Student: A phenylalanine in a loop, with another just two places along, catches my eye at this site. The target is a bacterial HhH-GPD domain-containing protein: MQENHLKKLKAKIRRVTSLLERAYGIPRRERRGDPLDVLIQTILSQNTNDRNRDLAYDRLKARFPFWKDILRAKTGEIARAIRPGGLANQKAKRIRDLLQWIEDRQGEIELYFLRKMGSEEIQETFGTLKGIGPKTLACLLLFGLGREAFPVDTHILRIGKRLGFIPERLDAEKAHPWMVPLVPKGKSLSLHLNLIQFGRSICRAKNPKCEFCFLRGECLYVRRAVHRDHQAN

The starting nanobody, numbered sequentially, is: QVQLQESGGGLVQPGGSLRLSCAASGSIVSRSLVGWYRQAPGKQREPVAISFPGDRIIYAEPVKGRFTISRDNAQNKVYLQMNSLKPEDTAVYYCWLNALGSTPESWGQGTQVTVSS

The predicted pose of the binder on its target:
Amino acid sequence: MQENHLKKLKAKIRRVTSLLERAYGIPRRERRGDPLDVLIQTILSQNTNDRNRDLAYDRLKARFPFWKDILRAKTGEIARAIRPGGLANQKAKRIRDLLQWIEDRQGEIELYFLRKMGSEEIQETFGTLKGIGPKTLACLLLFGLGREAFPVDTHILRIGKRLGFIPERLDAEKAHPWMVPLVPKGKSLSLHLNLIQFGRSICRAKNPKCEFCFLRGECLYVRRAVHRDHQAN
Amino acid sequence: QVQLQESGGGLVQPGGSLRLSCAASGSIVSRSLVGWYRQAPGKQREPVAISFPGDRIIYAEPVKGRFTISRDNAQNKVYLQMNSLKPEDTAVYYCWLNALGSTPESWGQGTQVTVSS
Repeated sequence: MQENHLKKLKAKIRRVTSLLERAYGIPRRERRGDPLDVLIQTILSQNTNDRNRDLAYDRLKARFPFWKDILRAKTGEIARAIRPGGLANQKAKRIRDLLQWIEDRQGEIELYFLRKMGSEEIQETFGTLKGIGPKTLACLLLFGLGREAFPVDTHILRIGKRLGFIPERLDAEKAHPWMVPLVPKGKSLSLHLNLIQFGRSICRAKNPKCEFCFLRGECLYVRRAVHRDHQAN
Repeated sequence: QVQLQESGGGLVQPGGSLRLSCAASGSIVSRSLVGWYRQAPGKQREPVAISFPGDRIIYAEPVKGRFTISRDNAQNKVYLQMNSLKPEDTAVYYCWLNALGSTPESWGQGTQVTVSS
């Protein structure tokens, strides 16, 4: 029974992946991400929007052009630079601790050595660092190293629940490990980026454009809406 | 913010054809969701055709088989070929673009299409 359900979910997600690629194309990696930049940006993105994260990152790099300068700075100086991103004191400590850990381990503040490590080894290595959670690691693996990982954001969570491939009870943190075995091999970047674009353009949180939705045939949300209308008095 | 300018509207007899054009500022059409909406007098603006940056196109039911949306990514333009026009196609036609990032959607100012004897 659960194996049969898993097969149905995989088939659904393969169809969704294909339809999204036909609509949005197969995304190209815009740049080969520096793994350290990806980690820093992911830390800055916590509990904030894209605009404030980008501003915090730009201010951080303007104030500290070299990562090593951050190790010499007081946490308060780091926090002031990244204040637009929110949670500045927590994020500043996490960033400094991360950079110190890297320098202690490698003698240099860079993460290119991760390219020689397996994804499981990376997860074990970084899993012991406070402030580095499953989503942060998934972003590192996917965007920094080009591996098969599947970070779940608010768009993907909403769409997954609406289409019926993410259970309603799951939050984003639990939806990440739920999705990993369901994503077609080699399609993690494509599905991730295209679901986000779909969520911004069509399957919006407010006033989804269901009349333009090419995923209506896969959509539990649309099916439930039609059912309610037929039962209305 | 992307600027959109429609052209090609006008008066045409039933059964006739028109081709609408929409020029977009910047080199953005190739990666954008583009489309056409229309608004008839006294009615709400309604979708006509949507073209995705891949090869997916969705048409409203009343225009299927008669209208064709296309894009010229190199010239950053969107077209709507309208054939077998009917009086009920009379409306102001709006070009629409969604850049698929954090950028809000953009609308043209509209071009009048009138189908009358």

Tutor: That is the target's Phe212, beside Phe214. Nearby helices carry Arg22, Ala23, Tyr24, Arg200 and Ile202, and a loop carries Arg204 and Lys209. Every structure and effect here comes from a prediction of the interface, not a measurement.

Student: Is Phe52Ile, in the binder's CDR2, bad news for binding?

Tutor: Yes, very bad news in the prediction. Phe52 rests against the target's Ala23, Tyr24, Ile202 and Phe214, whereas with isoleucine no reliable arrangement emerges. A smaller, branched side chain probably cannot cover that hydrophobic patch.

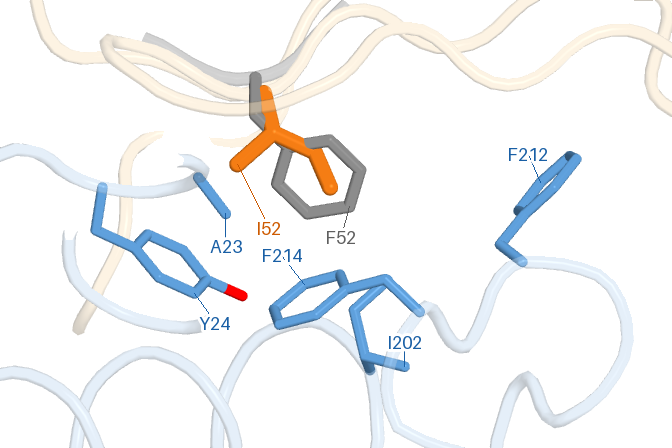
Phe52Ile laid onto the earlier pose, with the old side chain gray, the new one orange and target Ala23, Tyr24, Ile202, Phe212 and Phe214 blue. Here and below, any dashes link polar atoms that lie close in one sampled model; the discussion ignores those that don't recur across predictions.

Student: True or false: Pro104Asp, in CDR3, strengthens binding.

Tutor: True, predicted binding improves, and this becomes the incumbent. Neither residue touches the target steadily, though the binder's Thr103 now leans on target Arg200. The benefit may be indirect, through loop shape or negative charge near a basic surface.

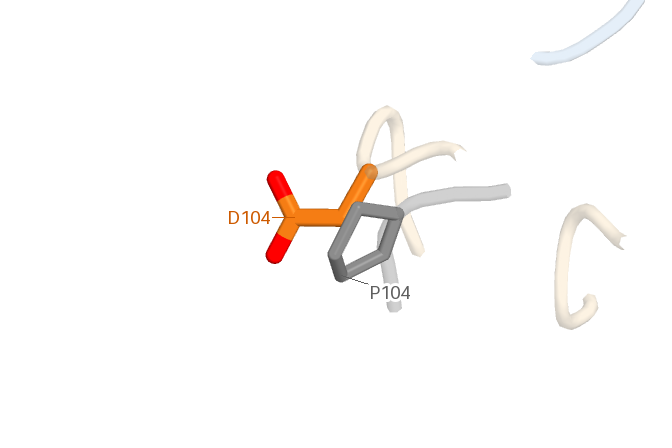
Pro104Asp, with no target residue close enough to draw.

Student: Could Gly101Leu, also in CDR3, weaken the interaction?

Tutor: Yes, it likely does, so it is dropped. Glycine's backbone hydrogen bonds to target Gln197 and Arg200 give way to glancing contacts. Elsewhere, binder Arg31 gains a salt bridge, but Leu33 changes partners and Glu105 loses its bridge to target Arg204. The added bulk seems to shift the fit.

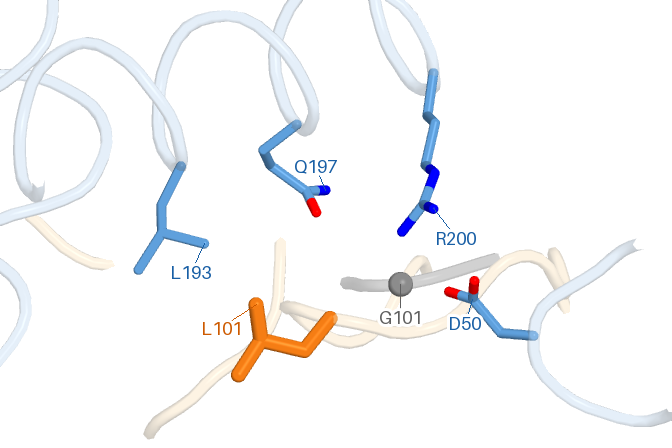
Gly101Leu with target Asp50, Leu193, Gln197 and Arg200.

Student: With Ile50Val/Phe52Met, does the binder become less sticky?

Tutor: Yes, far less sticky by prediction, and the incumbent stays. Ile50 had covered target Phe212, and Phe52 the neighboring patch; this candidate finds no dependable pose. Losing the ring is a plausible cause, but the two mutations cannot be separated.

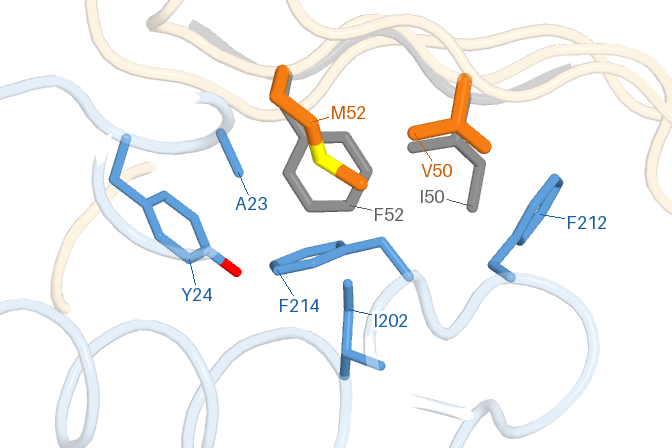
Ile50Val/Phe52Met with target Ala23, Tyr24, Ile202, Phe212 and Phe214.

Student: How would you describe the impact of Arg56Leu, in CDR2?

Tutor: Positive, most likely, and it is carried forward. Arginine puts a positive charge near the target's Arg22. Leucine keeps the contacts with Ala23 and Phe214, nestles against Arg22 and forms a backbone hydrogen bond with it. Relieving the repulsion presumably allows a closer fit.

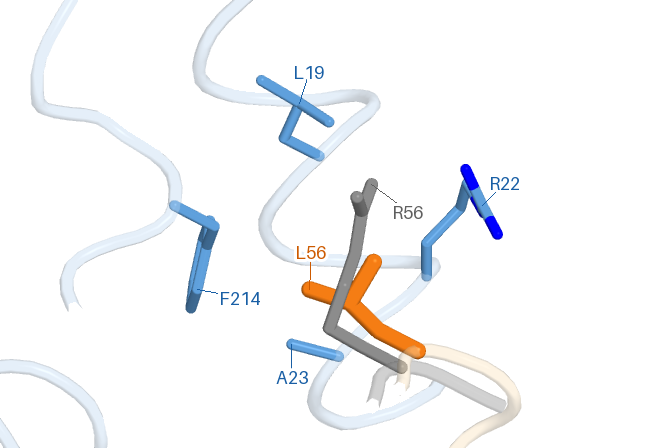
Arg56Leu with target Leu19, Arg22, Ala23 and Phe214.

Student: In the model, does Asp55Gly/Asn98His tighten or loosen the complex?

Tutor: It tightens the modelled complex, giving a new incumbent. In CDR2, Asp55 had a salt bridge and a backbone hydrogen bond with target Arg22, which glycine only grazes. In CDR3, His98 sits against target Ser201, which asparagine hardly reached. Neither mutation can take the credit alone, but that salt bridge appears dispensable.

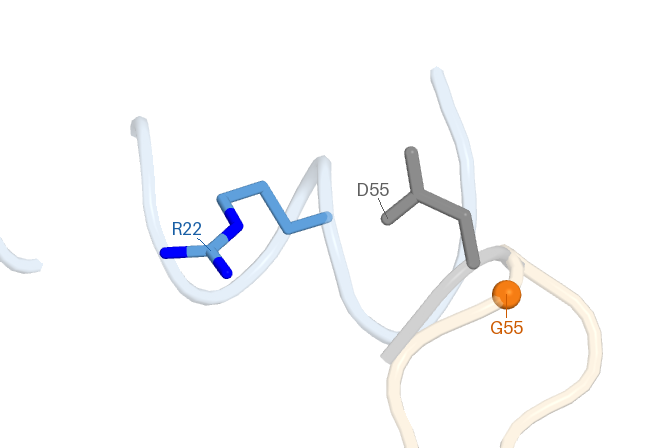
Asp55Gly with target Arg22.

Student: Is Thr103Asp, in CDR3, bad news?

Tutor: No, neither good nor bad in the prediction, so it is not kept. Packing on target Arg200 becomes a salt bridge, and binder Gly101 gains a backbone hydrogen bond to that arginine. Perhaps the cost of shedding water offsets the attraction.

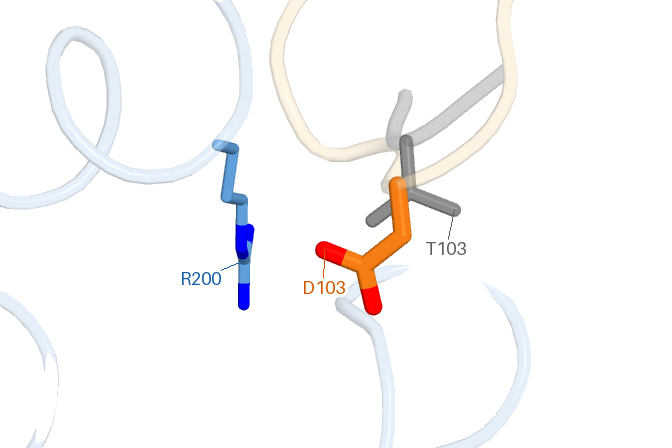
Thr103Asp with target Arg200.

Student: True or false: Thr103Asp/Glu105Asp strengthens binding.

Tutor: False; computed binding is essentially unchanged, and the incumbent stands. Asp103 again pairs with target Arg200, while Asp105 preserves glutamate's salt bridges to Arg204 and Lys209. Binder Ala60 also meets target Phe212, without evident benefit.

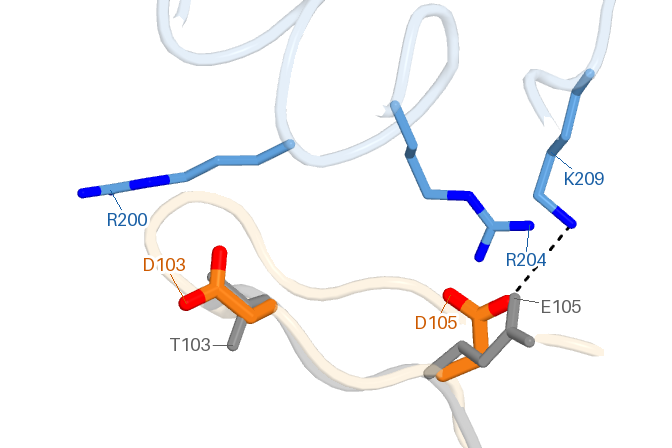
Thr103Asp/Glu105Asp with target Arg200, Arg204 and Lys209.

Student: Could Glu105Asp alone weaken the interaction?

Tutor: Unlikely; it should stay similar, so Glu105 remains. The shorter acid still reaches target Arg204 and Lys209, and binder His98 adds a hydrogen bond to Arg204. Those long, flexible partners can probably accommodate either length.

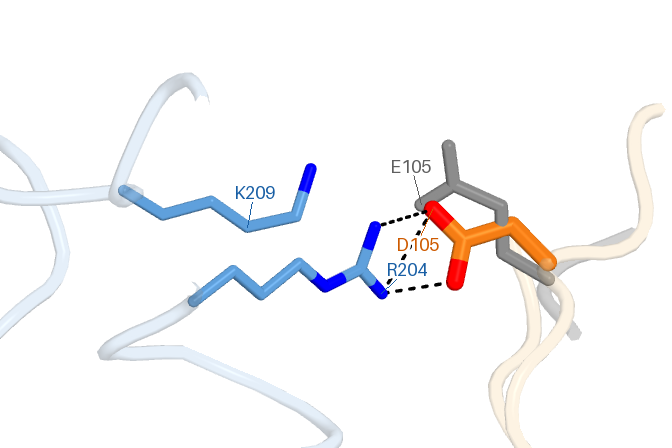
Glu105Asp with target Arg204 and Lys209.

Student: With Glu105Arg, does the binder become less sticky?

Tutor: Yes, it is expected to be less sticky, and is set aside. Arginine hydrogen-bonds to the backbone of target Arg200, but replaces the salt bridges with like charges beside Arg204 and Lys209. Binder Trp96 also leaves Lys209, and Leu56 loses its backbone bond. Charge seems to matter more than length here.

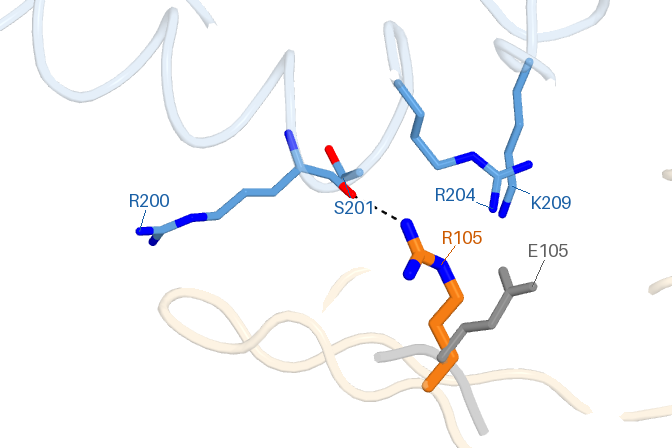
Glu105Arg with target Arg200, Ser201, Arg204 and Lys209.

Student: How would you describe the impact of Phe52Leu/Trp96Tyr?

Tutor: Strongly negative, most likely, so neither is kept. Leu52 still touches target Ala23, Tyr24 and Phe214 but misses Ile202. In CDR3, Tyr96 hydrogen-bonds to target Lys209 where tryptophan lay against it. An underfilled patch at 52 would fit the earlier results, though either mutation could contribute.

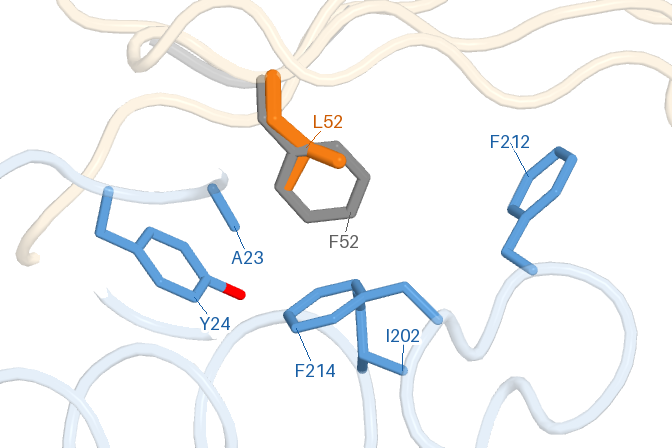
Phe52Leu with target Ala23, Tyr24, Ile202, Phe212 and Phe214.

Student: In the model, does Leu56Arg tighten or loosen the complex?

Tutor: It loosens the modelled complex, so leucine stays. Restoring arginine brings back the like charge beside target Arg22 and removes the packing and backbone bond there. That supports the repulsion explanation, now with Gly55 next door.

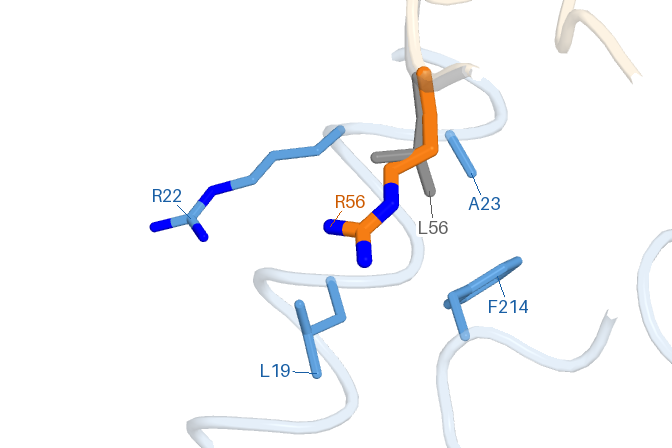
Leu56Arg with target Leu19, Arg22, Ala23 and Phe214.

Student: Is Phe52Met/Leu56Trp bad news?

Tutor: Yes, it is predicted to be much worse, and is discarded. Met52 retains target Ala23 and Phe214 but loses Tyr24 and Ile202. Trp56 extends to target Leu19 yet lacks the backbone bond to Arg22. Since every candidate without Phe52 fares badly, this says little about tryptophan itself.

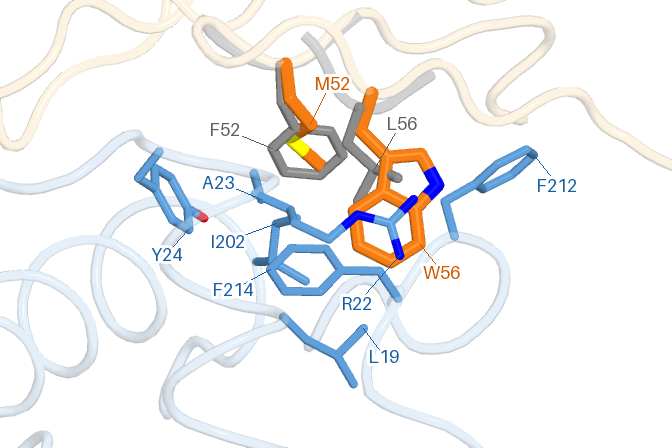
Phe52Met/Leu56Trp with target Leu19, Arg22, Ala23, Tyr24, Ile202 and Phe214.

Student: True or false: Ser102Asn, in CDR3, strengthens binding.

Tutor: False; predicted binding is about the same, and serine stays. Both small polar residues merely brush target Arg200, so there is probably little to gain or lose.

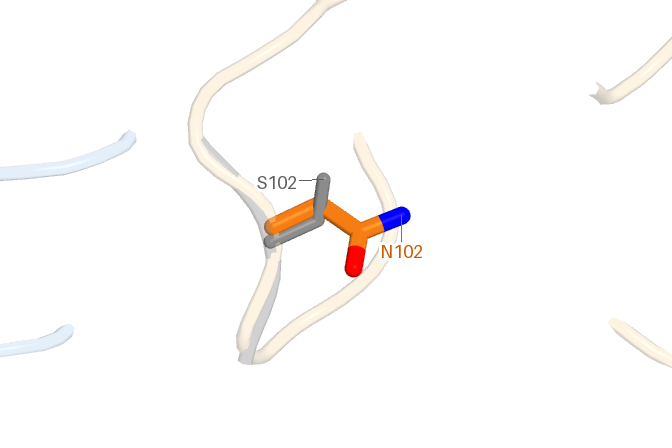
Ser102Asn, with no target residue near enough to show.

Student: Could Gly101Trp weaken the interaction?

Tutor: Yes, it likely does, and glycine is retained. Tryptophan keeps the backbone hydrogen bond to target Gln197 and adds packing there and on Leu193, while binder Trp96 slips off Lys209. Lost backbone bonding therefore cannot explain both this and Gly101Leu; the loop may need glycine's smallness or flexibility.

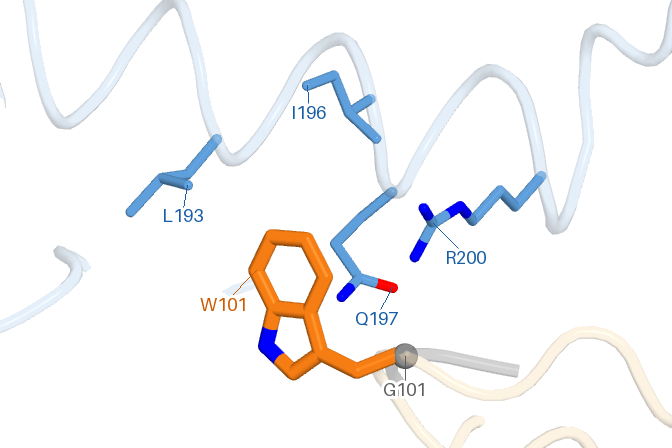
Gly101Trp with target Leu193, Ile196, Gln197 and Arg200.

Student: With Gly54Ile, in CDR2, does the binder become less sticky?

Tutor: Yes, less sticky in the prediction, so the incumbent holds. Isoleucine lies along the target from Arg22 to Gly25, but glycine's backbone hydrogen bond to Ala23 disappears, as does binder Leu56's hold on Arg22. The side chain probably props the backbones apart.

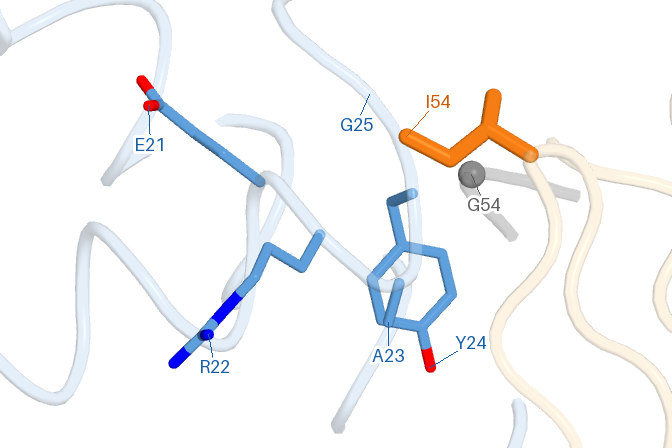
Gly54Ile with target Glu21, Arg22, Ala23, Tyr24 and Gly25.

Student: Which design comes out best?

Tutor: The one carrying Asp55Gly/Arg56Leu/Asn98His/Pro104Asp, which has a confidently modelled interface and is predicted to bind far better than the start: QVQLQESGGGLVQPGGSLRLSCAASGSIVSRSLVGWYRQAPGKQREPVAISFPGGLIIYAEPVKGRFTISRDNAQNKVYLQMNSLKPEDTAVYYCWLHALGSTDESWGQGTQVTVSS

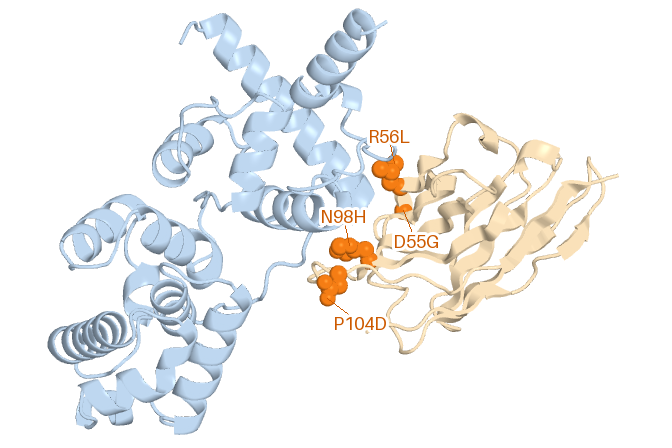
The final complex, with the target pale blue, the binder pale orange and side chains differing from the start as orange spheres.

Student: What does this target want from a binder?

Tutor: The predictions favor a hydrophobic center, with the binder's Phe52 spanning target Ala23, Tyr24, Ile202 and Phe214. Binder Ile50 and Ile58 cover target Phe212 and Leu33 meets Tyr24, though none is tested alone. Beside target Arg22, position 56 does better with leucine than arginine. Position 105 needs an acid, of either length, facing target Arg204 and Lys209. Asp104 is favored, as are Gly55 and His98 together.

They disfavor smaller aliphatic residues at 52, positive charge at 56 or 105, and bulk at Gly54 or Gly101, where the binder's backbone bonds to the target. Extra contacts, even a salt bridge at 103, do not by themselves improve predicted binding.